The target is an AtuA-like ferredoxin-fold domain-containing protein from Pseudomonadota, and the sequence used may be a single domain of it. Its site is a stretch of β-strands bordered by short helical segments and a loop.

Target sequence: MKRTVLLREIASARTGDKGNVSCVSVWPYDPKHYEDIKASLTPERVAAAYPDLFRGAVERFEVPALHGFNFVLHDALEGGVNASLNLDFHGKSFSFLLLDLPVEVNDQ

The binder was a 120-residue nanobody (VHH) with this starting sequence: EVQLVESGGGLVQPGGSLRLSCAASGFTLSDYFMHWVRQAPGKGLEWIGRIDDDGDTHYAPSLKSLVTISRDNSKNTLYLQMNSLRAEDTATYYCVREQQIAYPDPELHWGQGTTVTVSS

A model of the two together, with the target as the first chain:
């Protein structure tokens, strides 16, 4: 019944910045996956997956109109790990990291 | 004032093609993430794809071979090319501007939609 997929298989994502805060919006391709992503891709899981990168608080907000999520990453750039990534970056690096995370889905 | 006006909808036969337009005013289209979304009668909203501010495109996997998103920055207009249309593609199609991600919610601006009917 349940299977594990990468987030990229069921959603698109985009990174944005607002001051010292980075955001990743997540847009499921099919609204049926909203509850699966909500249950699987928690702020705690995101923080645990990249602890040296996401050293500040990770918050998640729901965007019900498109069955989406906005992850808010406080102080994500202070860890030094992103210095080389930021030299060539156009706002996509954090979204790629989330897109690589496994999500449990109830595919039928 | 931010405005998005979709056009190009109508009746089309199965197997046909159609290009939808989304004329933008009050902002520069290429500064934003622009989405195409559809809603079939009696159904929820379905994400089709997006074009990023740098021009990269992303699509729902089930639609990737059937649709193409493009834009013409000189006309400030977003396009959705749809091919091999089927009855299940009957829907109202919306272009949606995703503004800078606002805390806590991203700000979305919606057009009024244009209706596509695929029928013999």
């Amino acid at each position: 019944m349940k299977r594990t997929v990468l987030l990229r298989e069921i959603a698109s994502a985009r990174t944005g910045d607002k001051g010292n805060v980075s955001c990743v919006s997540v847009w499921p391709y099919d609204p049926k996956h909203y509850e699966d992503i909500k249950a699987s891709l928690t702020p705690e899981r995101v923080a645990a997956a990249y602890p040296d990168l996401f050293r500040g608080a990770v918050e998640r907000f729901e965007v019900p109109a498109l069955h989406g999520f906005n992850f808010v990453l406080h102080d994500a750039l202070e860890g030094g790990v992103n210095a080389s990534l930021n030299l060539d970056f156009h706002g996509k690096s954090f979204s790629f990291l989330l897109l690589d995370l496994p999500v449990e889905v109830n595919d039928q | 004032e931010v405005q998005l006006v979709e056009s190009g909808g109508g009746l089309v036969q199965p197997g046909g093609s159609l290009r939808l337009s989304c004329a933008a005013s009050g902002f520069t289209l290429s500064d934003y993430f622009m989405h195409w979304v559809r809603q079939a009668p009696g159904k929820g909203l379905e994400w089709i794809g997006r074009i990023d501010d740098d021009g990269d495109t992303h699509y729902a996997p089930s639609l990737k071979s059937l649709v193409t998103i493009s834009r013409d920055n000189s006309k400030n207009t977003l396009y959705l090319q749809m091919n091999s249309l089927r009855a299940e593609d009957t829907a109202t199609y919306y272009c949606v501007r995703e503004q800078q991600i606002a805390y806590p919610d991203p700000e979305l601006h919606w057009g009024q939609g244009t209706t596509v009917t695929v029928s013999s």

All structures and outcomes here were computed rather than measured, with each change in binding reflecting how a predictive model rated that variant's interface. Numbering runs sequentially along each chain and follows no antibody scheme.

The target's strands present hydrophobic side chains (V21, C23, W27, F61, V63, V72) among polar and charged ones (S12, R14, K18, S25, N70). Its P31, A65 and L66 lie in helices, and Y29 and D30 in the loop. Each candidate made one edit to the parent, meaning the best design up to that point.

## Candidate 1: P104E

In the binder's CDR3, P104 rested against target F61 and was replaced with glutamate. The candidate ranked far lower and was dropped. It could not be placed on the target with confidence, leaving no new contacts to examine. A negative charge may have been a poor partner for the aromatic ring, and losing proline may also have loosened the starting loop.

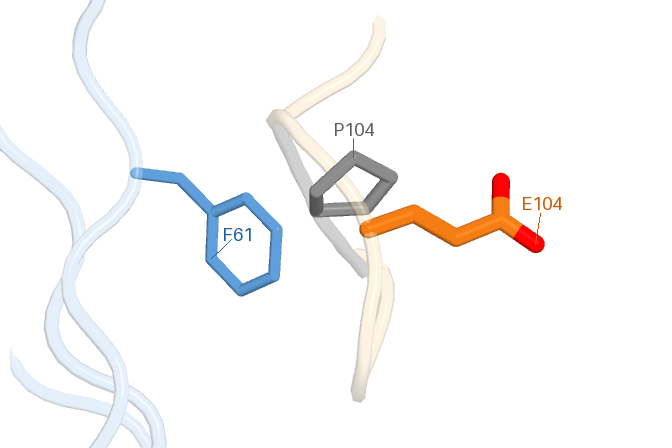
P104E beside target F61, with the old side chain in gray, the new one in orange and the target in blue. Here and below, any dashes link polar atoms that lie close in one sampled model; the description keeps to bonds found in a majority of the models.

## Candidate 2: Y59P

Binder Y59, a CDR2 residue that only grazed target Y29, became proline. The edit was computed to be favorable, and this candidate became the parent. P59 was just as marginal a neighbor of Y29. Elsewhere, binder R50 lost its hydrogen bond to the target A13 backbone, binder D54 its salt bridge to target K92, and binder I101 its contact with target C23. These losses do not explain the gain, though proline may have altered how the binder was seated.

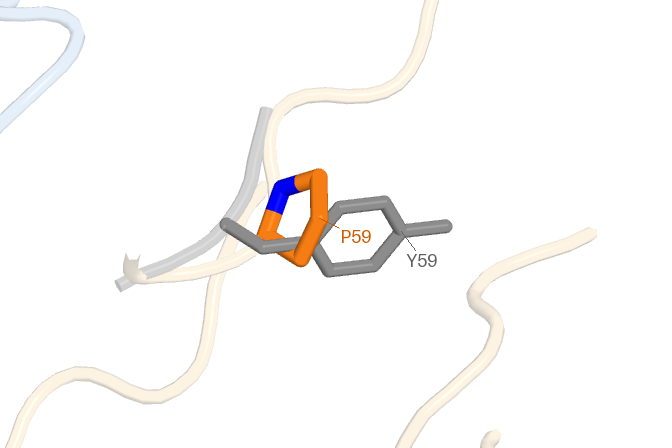
Y59P, with the old binder laid onto the new pose and no target residue close enough to draw.

## Candidate 3: Y103F

This edit removed the hydroxyl from Y103 in CDR3, which in the parent lightly brushed target F61. The result ranked lower, so tyrosine stayed. F103 lay against target H74 instead. The hydroxyl may have suited a partly exposed position, with the more hydrophobic ring seeking a less useful resting place.

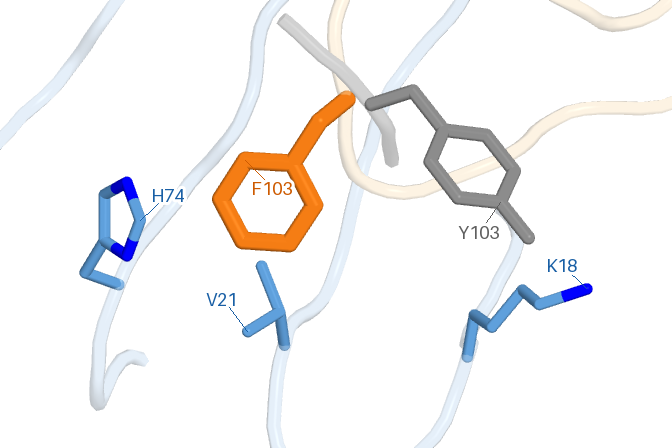
Y103F with target K18, V21 and H74.

## Candidate 4: F33W

F33 in CDR1, which sat against target S12, R14 and W27, was enlarged to tryptophan. This was computed to be unfavorable and was not kept. The new ring still met R14 and W27 but left S12. Binder E98 also lost a salt bridge to target R14, and binder I101 its contact with target K18, suggesting that the larger ring disturbed its surroundings.

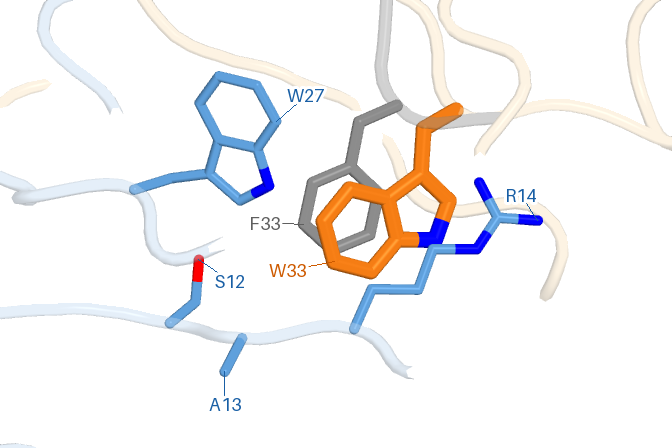
F33W with target S12, A13, R14 and W27.

## Candidate 5: E98F

Near the base of CDR3, E98 formed a salt bridge with target R14, hydrogen-bonded to target S25 and lay against target W27. Phenylalanine in its place ranked higher and was carried forward alongside Y59P. F98 packed against target S25, W27 and N70, while binder D105 gained contact with target F61. Burying a carboxylate costs it its surrounding water, so an aromatic ring probably suited the surface around W27 better, even at the price of two polar interactions.

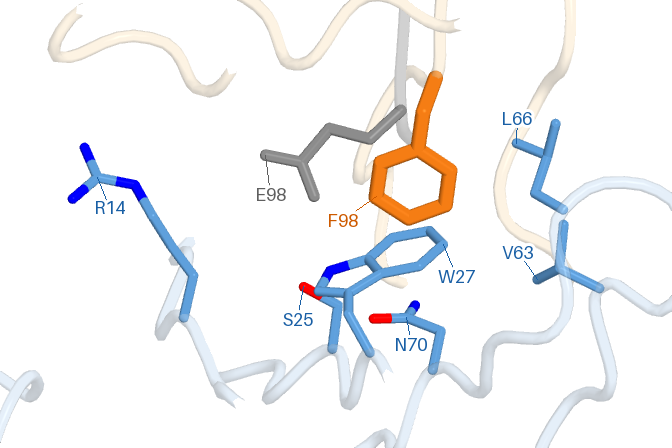
E98F among target R14, S25, W27, V63, L66 and N70.

## Candidate 6: H35M

Methionine replaced H35, a CDR1 residue in contact with target W27 and L66. The candidate ranked lower, and histidine was retained. M35 kept both partners, but the pose shifted. Binder framework W47 moved from target P31 and L66 to target S12, W27 and Y29, and binder F33 came away from W27. The compact histidine ring may have fixed an orientation that a flexible chain could not.

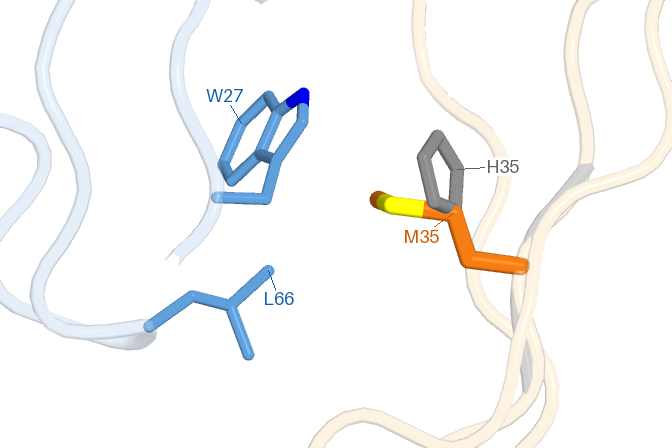
H35M with target W27 and L66, the old binder laid onto the new pose.

## Candidate 7: D53E

D53 in CDR2 made a salt bridge with target R14, and glutamate lengthened it by one carbon. The ranking was essentially unchanged, leaving the parent in place. E53 preserved the bridge and added some packing against the arginine. Either acid apparently could reach this long, flexible partner.

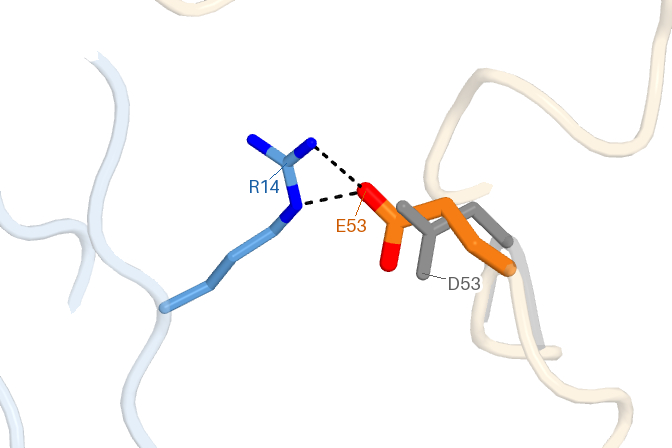
D53E beside target R14.

## Candidate 8: Q100R

Arginine was substituted for Q100 in CDR3, which touched target C23 and hydrogen-bonded to target N70 and the backbone of target R14. The edit was computed to be about neutral and was not adopted. R100 only skimmed target T15, C23 and N70. Meanwhile, binder R50 gained a hydrogen bond to the target W27 backbone, binder D54 a salt bridge to target R14, and binder P106 contact with target V63. These gains may have offset the lost glutamine bonds.

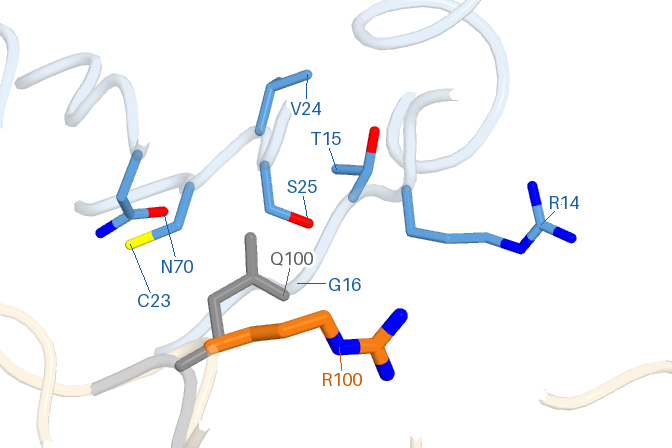
Q100R with nearby target residues including R14, T15, C23 and N70.

## Candidate 9: A102V

A102 in CDR3 had no consistent target partner in the parent and was changed to valine. The two designs ranked about level, so alanine remained. V102 found no steady contact either, although binder R50 gained a hydrogen bond to the target W27 backbone. The added methyl groups seemingly had little to pack against.

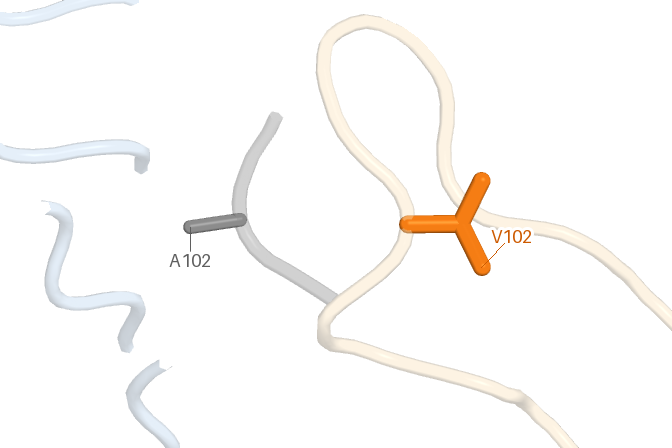
A102V, with the old binder overlaid on the new pose and no target residue within drawing distance.

## Candidate 10: P104Y

P104 in CDR3, by now only at the fringe of target F61, was exchanged for tyrosine. This made little difference to the ranking, and the parent stood. Y104 made glancing contact with target F61 and N70, and binder Q100 lost its hydrogen bond to the target R14 backbone. Proline was thus dispensable in this parent. That hints at charge as the trouble with P104E, although that edit was made on a different parent.

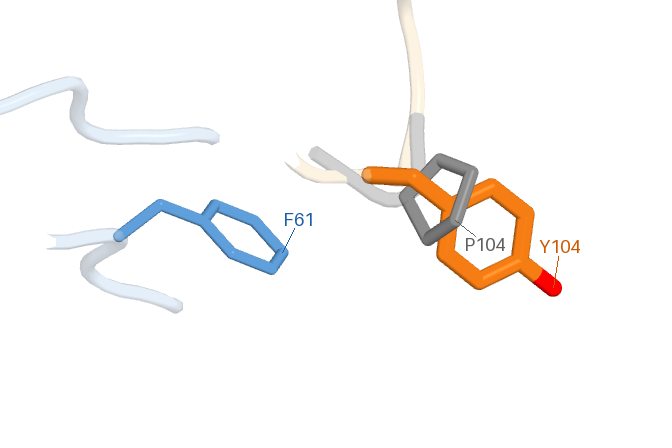
P104Y beside target F61.

## Candidate 11: F33V

Valine took the place of F33 in CDR1, whose ring lay against target R14 and W27. The computed effect was roughly neutral, and phenylalanine was kept. V33 scarcely reached either residue, while binder R50 gained a hydrogen bond to the target W27 backbone. Taken with F33W on an earlier parent, this suggests that the position tolerated shrinking more readily than growing.

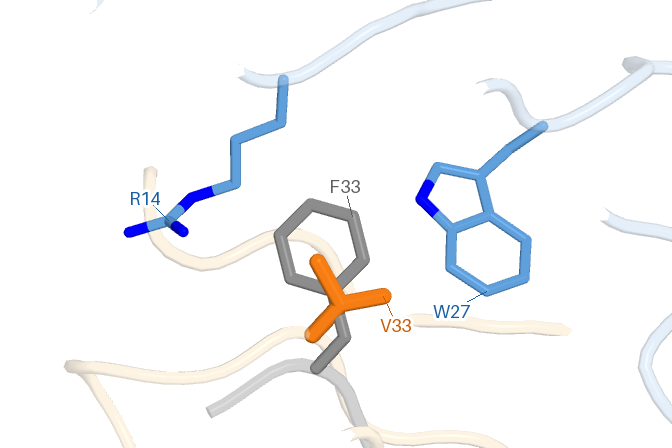
F33V with target R14 and W27.

## Candidate 12: D105G

D105 in CDR3 leaned on target F61, and the edit to glycine removed its side chain. The candidate ranked higher and became the parent, adding D105G to Y59P and E98F. G105 hardly touched F61. Binder F98 now reached target L66, while binder H58 lost contact with target Y29. Glycine may have helped by taking a charge away from the aromatic ring, or by letting the loop bend so that F98 settled further in.

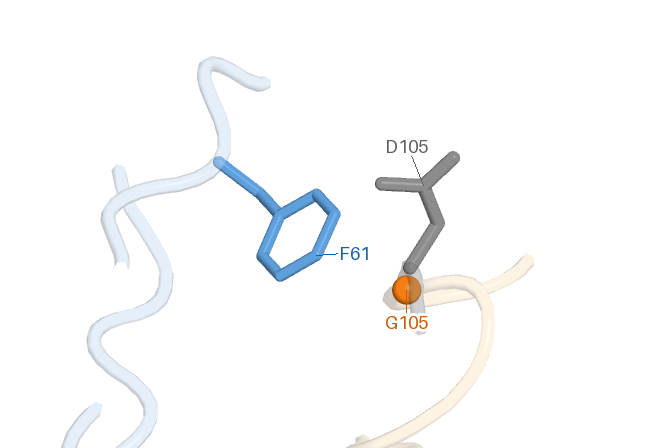
D105G beside target F61.

## Candidate 13: G105I

The new CDR3 glycine, with its faint contact to target F61, was changed to isoleucine. The edit was computed to be unfavorable, so glycine stayed. I105 packed against F61, binder H58 against target Y29 and binder Y103 against target H74, and binder R50 hydrogen-bonded to the target P28 backbone. However, binder F98 lost target L66. Since both an acidic and a hydrophobic residue ranked below glycine, small size or backbone freedom is a likelier explanation than charge alone.

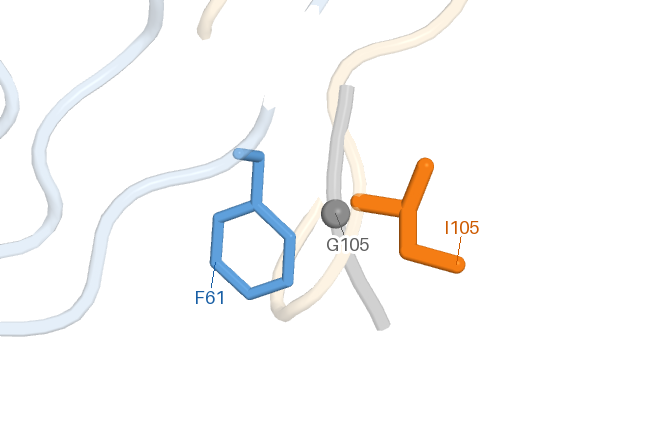
G105I beside target F61.

## Candidate 14: I101D

I101 in CDR3, only lightly in touch with target K18 and N70, became aspartate. It ranked about the same as the parent and was set aside. D101 grazed target D17 and K18 without forming a salt bridge. Any attraction to the lysine may have been weakened by solvent exposure or balanced by the neighboring acid.

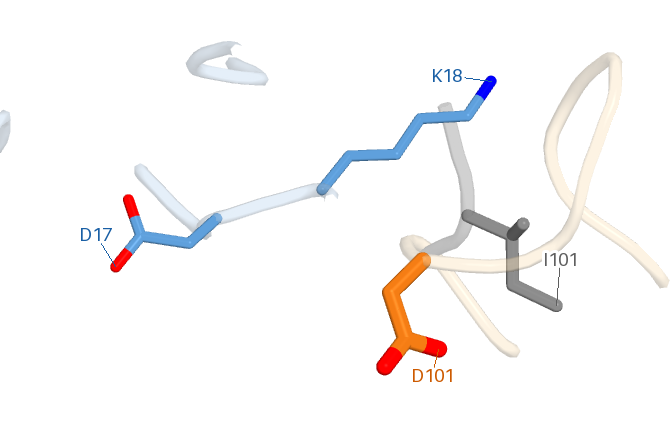
I101D with target D17 and K18.

## Candidate 15: P106Y

Tyrosine replaced P106, which held CDR3 against target F61 and N70. No clear change was computed, and proline was retained. Y106 spread across target F61, E62 and V63 and hydrogen-bonded to the E62 backbone. Binder H58 met target Y29, and binder Q100 gained packing with target N70 and a hydrogen bond to the target G16 backbone. Binder F98 lost target L66, which may have cancelled the benefit of these additions.

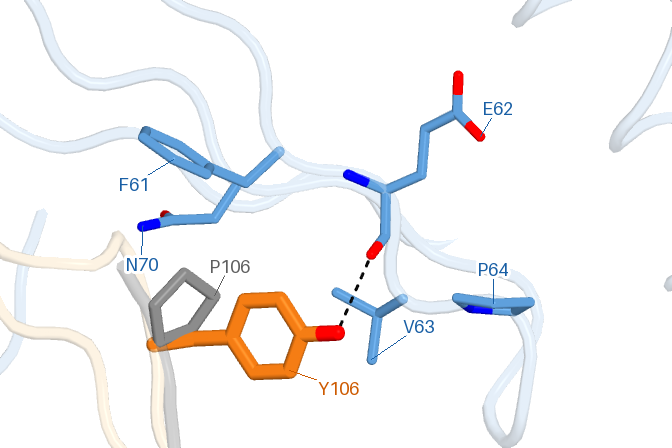
P106Y with target F61, E62, V63, P64 and N70.

## Candidate 16: L108W

L108, near the end of CDR3, nestled against target V63 and L66 and was enlarged to tryptophan. This was computed to be strongly unfavorable, and leucine stayed. W108 kept only V63, binder F98 lost target S25, and binder framework W110 lost target A65. New contacts from binder Q100 to target G16 and S25 did not compensate. The indole was probably too bulky for this spot and pushed the adjoining surfaces apart.

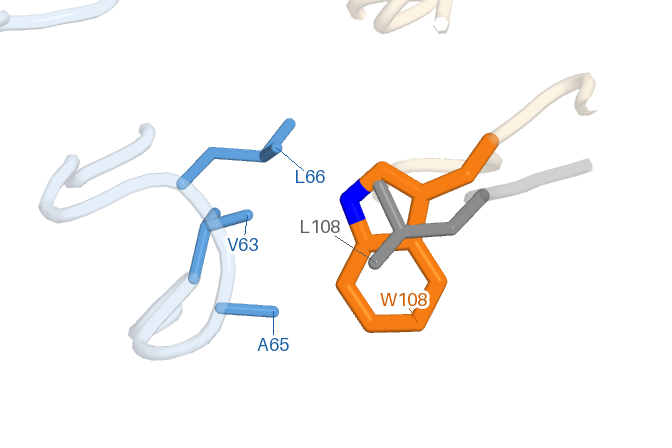
L108W with target V63, A65 and L66.

## The best design

Candidate 12, carrying Y59P, E98F and D105G, was the best overall. It ranked far higher than the starting design, and its interface was predicted with moderate confidence.

Final sequence: EVQLVESGGGLVQPGGSLRLSCAASGFTLSDYFMHWVRQAPGKGLEWIGRIDDDGDTHPAPSLKSLVTISRDNSKNTLYLQMNSLRAEDTATYYCVRFQQIAYPGPELHWGQGTTVTVSS

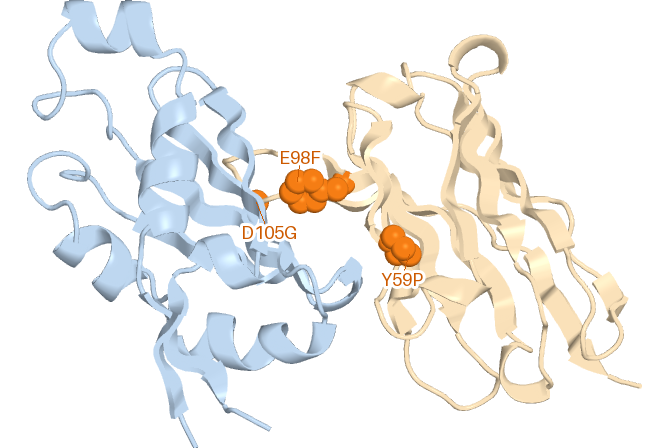
The whole final complex, with the target in pale blue, the binder in pale orange and the side chains that differ from the start as orange spheres.

## What this target wants from a binder

The predictions favored close, uncharged packing over target W27 and L66. Binder H35 and F98 each touched both, with histidine preferred to methionine at 35 and an aromatic ring to an acid at 98. Around them, binder L108 covered target V63 and L66, while framework W47 met target P31 and L66 and framework W110 met target A65.

Polar contacts bordered this patch. Binder D53 and D54 paired with target R14, and either acid served at 53. Binder R50 hydrogen-bonded to target S12 and binder Q100 to target N70, though the glutamine was replaceable. The predictions also favored proline at binder position 59, tyrosine over phenylalanine at 103 and glycine at 105, while the edits tried at 101, 102 and 106 made little difference.

The choices to avoid, as modelled, were tryptophan at binder positions 33 and especially 108, glutamate at 104, and aspartate or isoleucine at 105. Extra contacts along the edges did not reliably improve predicted binding, so the predictions favor preserving the fit over target W27 and L66 before reaching further.